A binder at this site on an inorganic diphosphatase from the Patescibacteria group faces mixed chemistry. Loops rich in acidic side chains lie beside exposed aliphatic and aromatic groups, so one small protein must accommodate both charged and oily surfaces. All structures and effects described here are computed, and none comes from a binding measurement.

Target sequence: MKAIIEIPKGDNRRRHIKYDKSGFIDLGLIKDTIPVNDGIMPVHYGFIPETLNEKEGDEVDVLILSDRKLNVGQEIEINPIALIRREDEDDKIVATDETRQSIKKWDDIMESEKILIKNFFSHHHKFLAIEDSDNAREYVENSQTVF

Starting minibinder, 94 residues: SNLFLNTMRSVLEKKKGGPLDEEQQKKLDELNEKFDKMAAELGLTKEEEKKIIAQKEKKLSEEAVGADEAAFLLADDLIKAGALMLVKKKKEQQ

Backbone model:
Amino acid sequence: MKAIIEIPKGDNRRRHIKYDKSGFIDLGLIKDTIPVNDGIMPVHYGFIPETLNEKEGDEVDVLILSDRKLNVGQEIEINPIALIRREDEDDKIVATDETRQSIKKWDDIMESEKILIKNFFSHHHKFLAIEDSDNAREYVENSQTVF
Amino acid sequence: SNLFLNTMRSVLEKKKGGPLDEEQQKKLDELNEKFDKMAAELGLTKEEEKKIIAQKEKKLSEEAVGADEAAFLLADDLIKAGALMLVKKKKEQQ
Repeated sequence: MKAIIEIPKGDNRRRHIKYDKSGFIDLGLIKDTIPVNDGIMPVHYGFIPETLNEKEGDEVDVLILSDRKLNVGQEIEINPIALIRREDEDDKIVATDETRQSIKKWDDIMESEKILIKNFFSHHHKFLAIEDSDNAREYVENSQTVF
Repeated sequence: SNLFLNTMRSVLEKKKGGPLDEEQQKKLDELNEKFDKMAAELGLTKEEEKKIIAQKEKKLSEEAVGADEAAFLLADDLIKAGALMLVKKKKEQQ
């Protein structure tokens, strides 16, 4: 399945890609809302096109484990490996690209990276569960807005 | 609507750390007018309006760092996107 990069790994700027995909809104420094990791995005962060998270009113969010240098607005092929359930229902897909094929499940992720992801993405709201790749794929399928 | 106006003002004033100035209030009034026009065009029920307002309150509270131009552009885009996606999803379920 495909994802679009909103905030690349290592970036410190919070961005919102406009609904019509004509550009983005620069919202300022990540550290002003999430000070974890000095406000530096620990993984590639983006969304899955043609999906709807009904609680959030926007596309399903995804964390992408990749060794590639990726740019804002770049489209990438991904493989979901886990689903993060968050208490506010701003649930996150965890996925890999071709550079991280050995990672098949959450527990395959290096411990330091798991800790960093948890600390960064649970700063405002707690994780309730981390579900497997089958549940992640089903979540995306059930969120599709196009047939 | 007064719900949209009061909700968004509360979020923006919290982020600013004080009341909106005249220019900021004018931008908010314009945004509220756009919301009401779009809700009417899309035939949104009052319950659908409330749902969208709550979604955008949450997103604006999490994403905005002040009451600057970026915050108002974000609010405009989030309202438009949420409303259109809700109508699109309803049509696809028919």

Every edit is to the binder, and each round is compared with the parent, the best design up to that point.

## Round 1: Ala64Glu and Met85Leu

Problem: What happens with Ala64Glu in a loop and Met85Leu in helix 4?

Solution: The pair ranks far lower and is dropped. In the parent, Ala64 only grazes target Thr33, while Met85 lies against target Tyr19, Leu52, Asp58 and Glu59. The variant has no reliable placement on the target. Branched leucine may fit less well than flexible methionine, but the added charge could also be responsible.

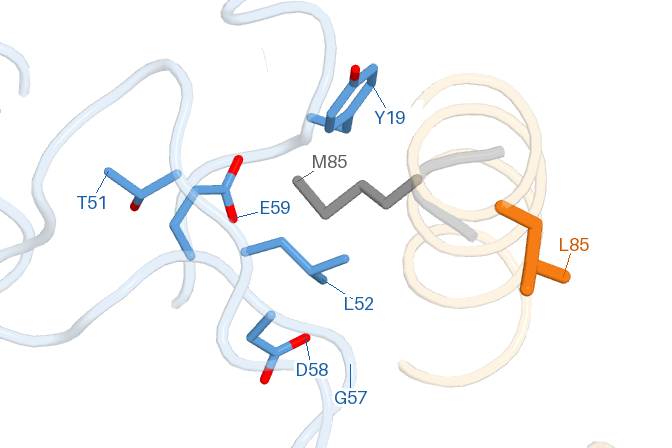
Met85Leu near target Tyr19, Leu52, Asp58 and Glu59, with the old side chain gray, the new one orange and target residues blue. Only one of the repeated predictions is pictured each time, with dashes for its possible hydrogen bonds; some don't hold up in repeat predictions, and the text doesn't count them.

## Round 2: Lys51Glu and Gln55Met

Problem: How does helix 3 respond to Lys51Glu with Gln55Met?

Solution: These edits are expected to reduce affinity, so the parent stays. Lys51 has only marginal contact with target Glu54, whereas Gln55 hydrogen-bonds to that residue's backbone and rests on target Lys55 and Glu56. The variant's binding mode is uncertain. Methionine cannot donate that bond, and glutamate brings negative charge toward an acidic loop, so either edit could hurt.

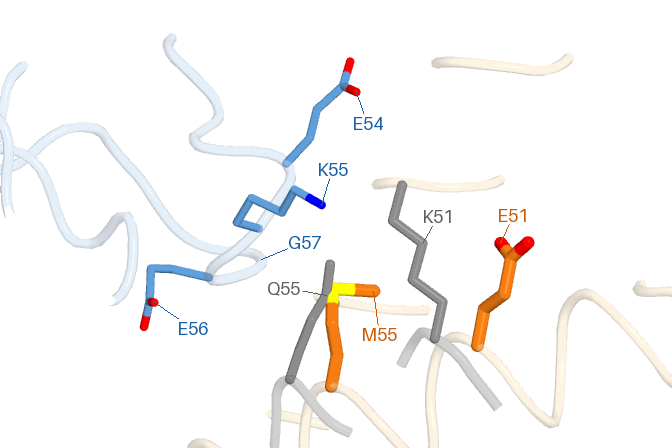
Gln55Met and Lys51Glu beside target Glu54, Lys55 and Glu56.

## Round 3: Asp77Phe

Problem: What does Asp77Phe do in helix 4?

Solution: It is predicted to be severely damaging and is discarded. Asp77 hydrogen-bonds to target His16 and the Tyr19 backbone, and fits against target His16 and Lys18. With phenylalanine, no dependable complex emerges. The ring probably crowds this spot while offering nothing to its polar groups.

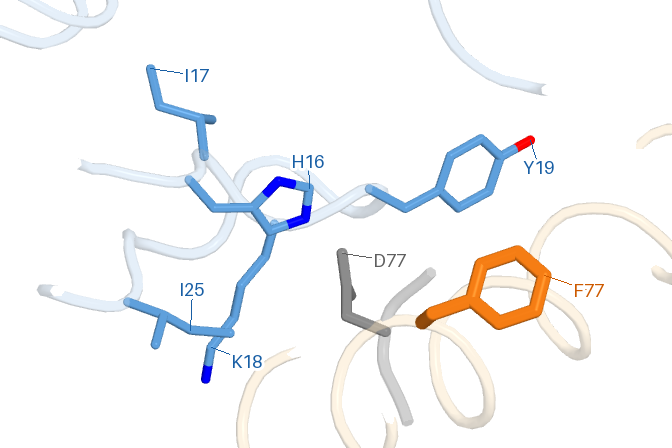
Asp77Phe, overlaid on the parent's pose, with target His16, Lys18 and Tyr19.

## Round 4: Glu62Thr

Problem: How does the design fare with Glu62Thr in helix 3?

Solution: The predicted effect is strongly negative, and Glu62 stays. This glutamate sits near the like charges of target Glu56, Asp88 and Asp90, but also hydrogen-bonds to target His125. Threonine would ease the repulsion, yet the variant cannot be placed with confidence. The longer side chain's reach to the histidine may outweigh its electrostatic cost.

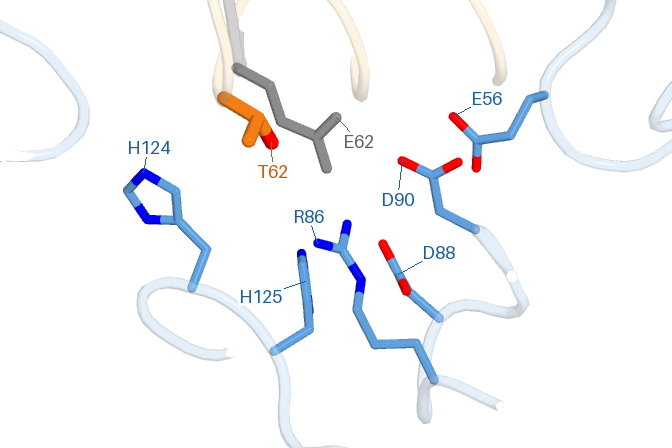
Glu62Thr, overlaid on the parent's pose, among target Glu56, Asp88, Asp90 and His125.

## Round 5: Lys88Leu and Lys89Tyr

Problem: What follows from Lys88Leu and Lys89Tyr, late in helix 4?

Solution: The variant ranks lower and is set aside. Lys88 just brushes target Thr145, while Lys89 lies on target Leu52 and forms a salt bridge with target Glu54. No trustworthy pose remains after the edits. Tyrosine might be too bulky here, though its effect cannot be separated from the leucine's.

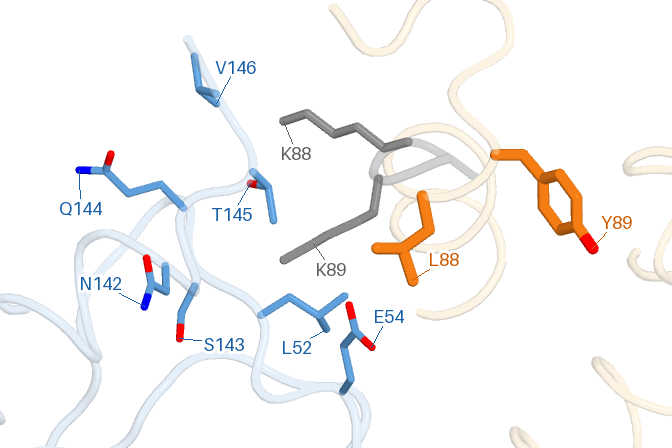
Lys88Leu and Lys89Tyr, overlaid on the parent's pose, near target Leu52, Glu54 and Thr145.

## Round 6: Lys89Leu

Problem: What is the effect of Lys89Leu alone?

Solution: It is predicted to be tolerated, ranking about level with the parent, which is retained. Leucine gives up the salt bridge to target Glu54 but still touches target Leu52. The lysine's hydrocarbon stem therefore seems to matter more than its charge.

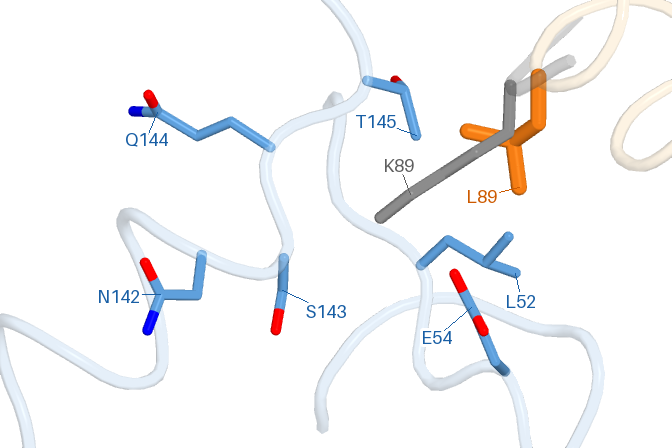
Lys89Leu beside target Leu52 and Glu54.

## Round 7: Lys59Leu and Val65Leu

Problem: How does Lys59Leu in helix 3 combine with Val65Leu in the following loop?

Solution: The combination is predicted to destabilize the complex greatly and is rejected. Lys59 pairs with the carboxylates of target Glu56 and Asp58, and Val65 leans on target Asp32. The variant finds no convincing position. Lost charge pairing is a plausible cause, but the larger loop residue may contribute.

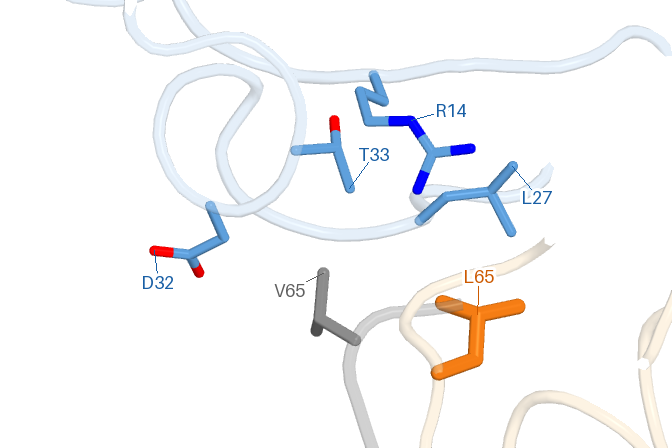
Val65Leu near target Arg14, Leu27, Asp32 and Thr33.

## Round 8: Leu74Tyr and Lys89Leu

Problem: What comes of Leu74Tyr together with Lys89Leu, both in helix 4?

Solution: They are expected to enhance affinity greatly, and both enter the new parent. Leu74 covers target His16 and Leu27, and tyrosine extends that coverage to target Ile25. Binder Asp77 trades its contacts with His16 for one with Ile25, which binder Leu73 no longer touches. Leu89 only skims target Leu52 and Glu54. Since Lys89Leu alone is neutral, the gain probably comes from the broad ring lying across the target's strands.

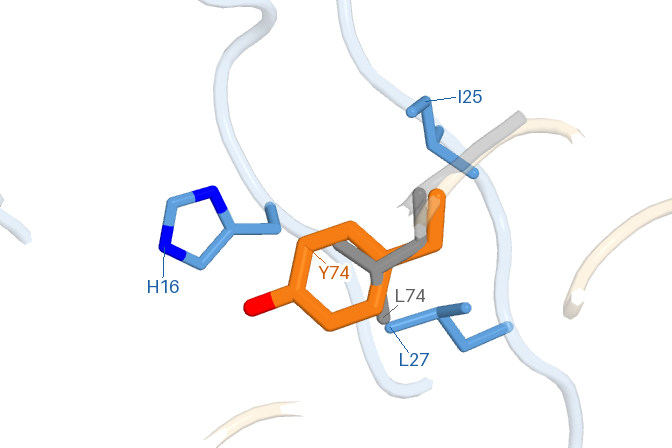
Leu74Tyr against target His16, Ile25 and Leu27.

## Round 9: Gln55Arg

Problem: What does Gln55Arg bring to helix 3?

Solution: Its predicted effect is negative, so Gln55 remains. Arginine keeps the packing on target Lys55 and Glu56 and adds a salt bridge to Glu56, while the backbone hydrogen bond moves from target Glu54 to Lys55. Binder Glu62 also ends up farther from target Glu56 and Asp90. These changes look mostly favorable and do not explain the loss.

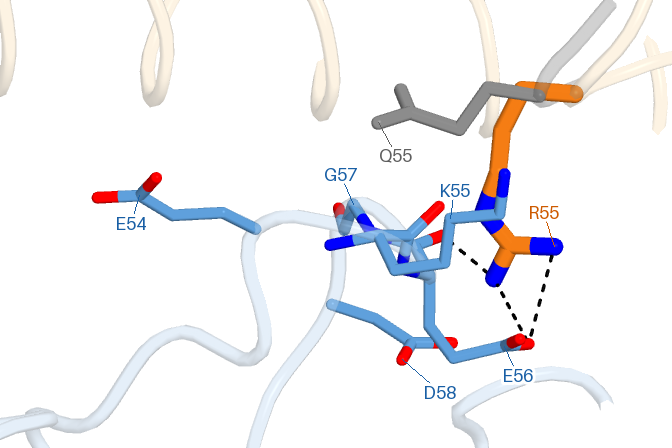
Gln55Arg beside target Glu54, Lys55 and Glu56.

## Round 10: Ala81Arg

Problem: How does Ala81Arg affect helix 4?

Solution: The edit is predicted to be advantageous and is carried forward. Alanine scarcely reaches target Tyr19. Arginine packs against it, hydrogen-bonds to the backbone of target Ile17 and Lys18, and forms salt bridges with target Asp58 and Glu59. Its length and guanidinium group apparently suit this spot, despite the nearby positive charge of target Lys21. Elsewhere, binder Leu84 picks up target Tyr19 and Phe147, binder Lys88 pairs with target Glu54, and binder Glu92 leaves Phe147.

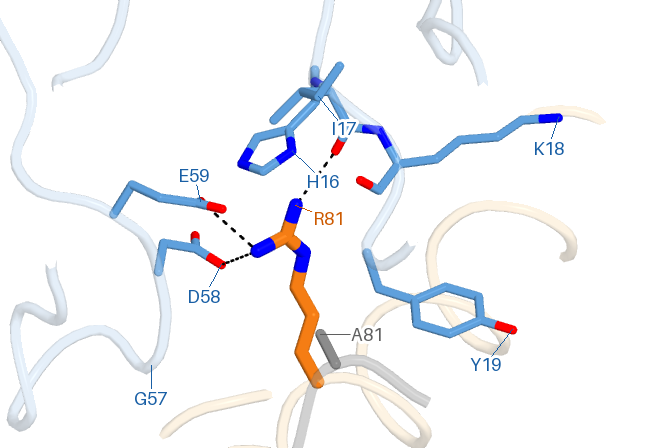
Ala81Arg among target Ile17, Lys18, Tyr19, Asp58 and Glu59.

## Round 11: Asp77Leu and Arg81Ala

Problem: What results from Asp77Leu with Arg81Ala, a helical turn apart?

Solution: This design ranks far lower and is not kept. Asp77 contacts target Lys18, Tyr19 and Ile25 and hydrogen-bonds to the Tyr19 backbone, while Arg81 ties neighboring target backbone to the acidic loop. Without them, the pose is unreliable. Earlier parents dock with Ala81, so losing the aspartate probably adds to the harm, consistent with Asp77Phe.

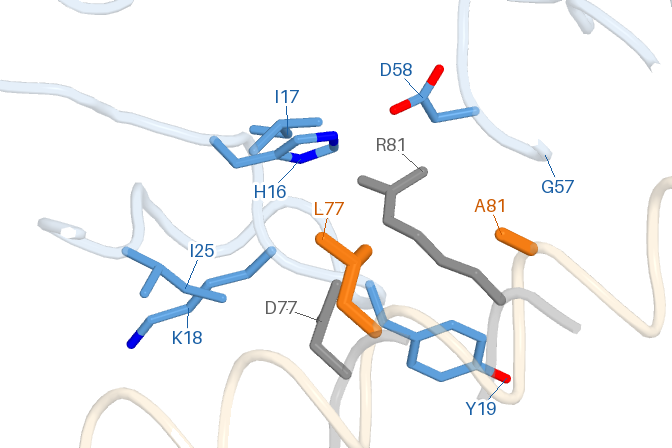
Asp77Leu and Arg81Ala near target Ile17, Lys18, Tyr19, Ile25 and Asp58.

## Round 12: Tyr74Leu

Problem: What does Tyr74Leu do in the current parent?

Solution: It is expected to reduce affinity, and tyrosine stays. Leucine holds target His16 and Leu27 but loses Ile25. Binder Leu73 regains Ile25 and binder Glu63 hydrogen-bonds to His16, apparently without making up the difference. This single edit supports crediting the ring in round 8.

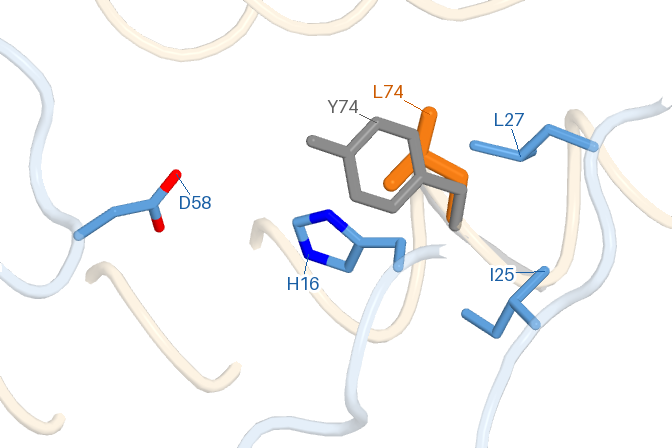
Tyr74Leu against target His16, Ile25 and Leu27.

## Round 13: Lys88Ile and Glu92Ala

Problem: How do Lys88Ile and Glu92Ala act near the end of helix 4?

Solution: They are predicted to stabilize the complex, and both join the parent. Isoleucine gives up lysine's salt bridge with target Glu54, keeps target Leu52 and Thr145, and adds target Phe147. Ala92 makes no lasting contact but removes a negative charge near Glu54. Binder Leu89 settles on Leu52, while binder Leu84 leaves target Tyr19. Better nonpolar packing, less repulsion or both may account for the gain.

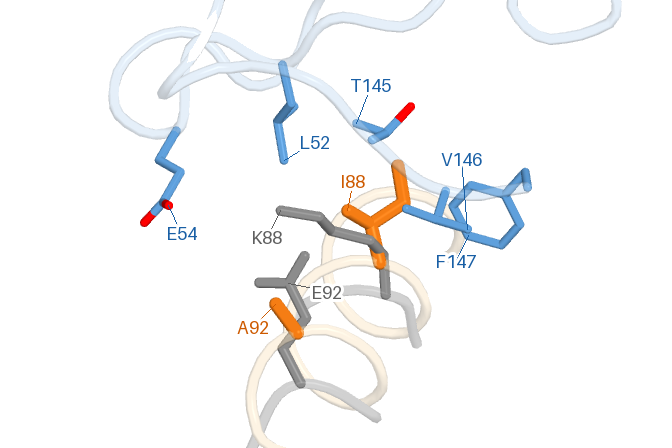
Lys88Ile and Glu92Ala near target Leu52, Glu54, Thr145 and Phe147.

## Round 14: Glu63Thr and Arg81Thr

Problem: What is the outcome of Glu63Thr in helix 3 with Arg81Thr in helix 4?

Solution: The pair is predicted to be highly damaging, leaving the parent unchanged. Thr63 preserves contact with target Arg14 and adds target Leu27, which binder Ala70 loses. Thr81 only grazes target Tyr19, Gly57 and Asp58, forfeiting arginine's backbone hydrogen bonds and its salt bridge to target Glu59. That loss is a likely cause, although neither edit is tested alone.

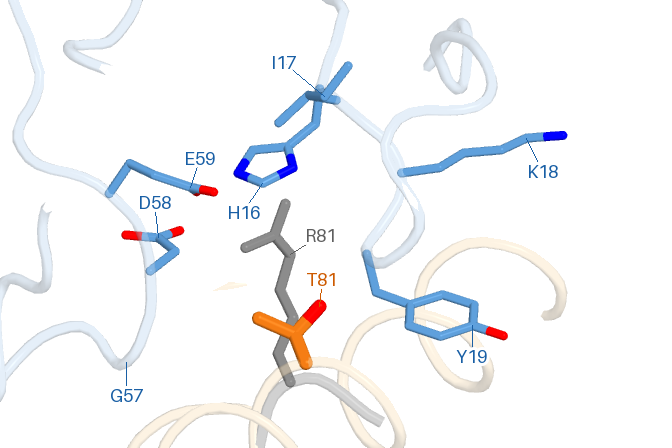
Arg81Thr among target Ile17, Lys18, Tyr19, Asp58 and Glu59.

## Round 15: Tyr74Leu and Arg81Ala

Problem: How does the design respond to Tyr74Leu plus Arg81Ala?

Solution: It ranks lower, and neither edit is adopted. Leu74 again misses target Ile25, and Ala81 loses arginine's polar bonds, making only faint contact with target Tyr19 and Gly57. Binder Glu63 gains target Leu27 and binder Asp77 recovers its hydrogen bond to target His16. The drop is milder than in round 14, suggesting that the missing arginine is only part of that round's penalty.

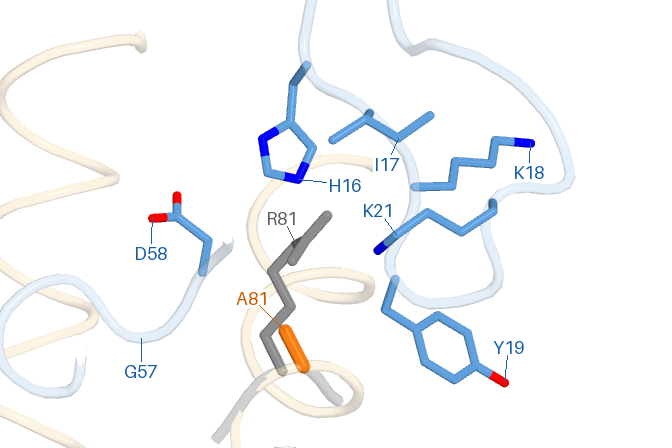
Arg81Ala near target Ile17, Lys18, Tyr19 and Gly57.

## The resulting design

The best design comes from round 13 and carries Leu74Tyr, Ala81Arg, Lys88Ile, Lys89Leu and Glu92Ala. It ranks far higher than the start, and its interface is predicted with confidence.

Final sequence: SNLFLNTMRSVLEKKKGGPLDEEQQKKLDELNEKFDKMAAELGLTKEEEKKIIAQKEKKLSEEAVGADEAAFLYADDLIKRGALMLVILKKAQQ

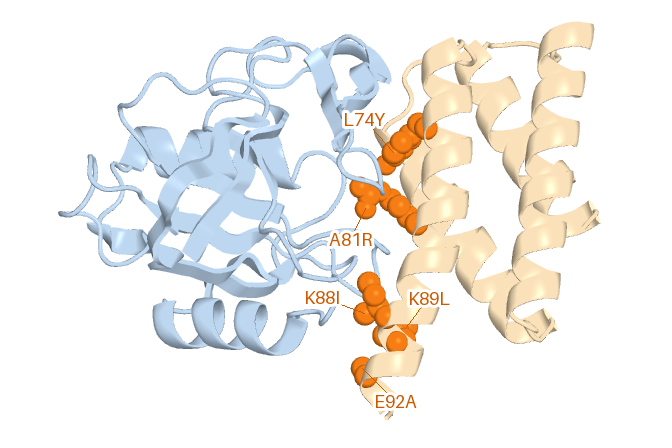
The whole final complex, with the target pale blue, the binder pale orange and side chains that differ from the start as orange spheres.

## What the target asks of a binder

On helix 4, the predictions favor an aromatic ring at 74 across target His16, Ile25 and Leu27, aspartate at 77 beside the target Tyr19 backbone, and arginine at 81 reaching both target backbone and carboxylates. Further along, they favor isoleucine at 88 against target Leu52, Thr145 and Phe147, together with a small neutral residue at 92. Position 89 accepts lysine or leucine.

On helix 3, they favor keeping Gln55 for the target's loop backbone and Glu62 for target His125. Lys59, which pairs with the acidic loop, and Met85 in helix 4 also seem worth keeping, though each is changed only alongside another edit.

The predictions argue against hydrophobic side chains at 77, short ones at 81 and threonine at 62. They also caution against judging by charge alone, since the extra salt bridge from Arg55 accompanies a lower ranking and Glu62 is preferred despite its acidic neighbors.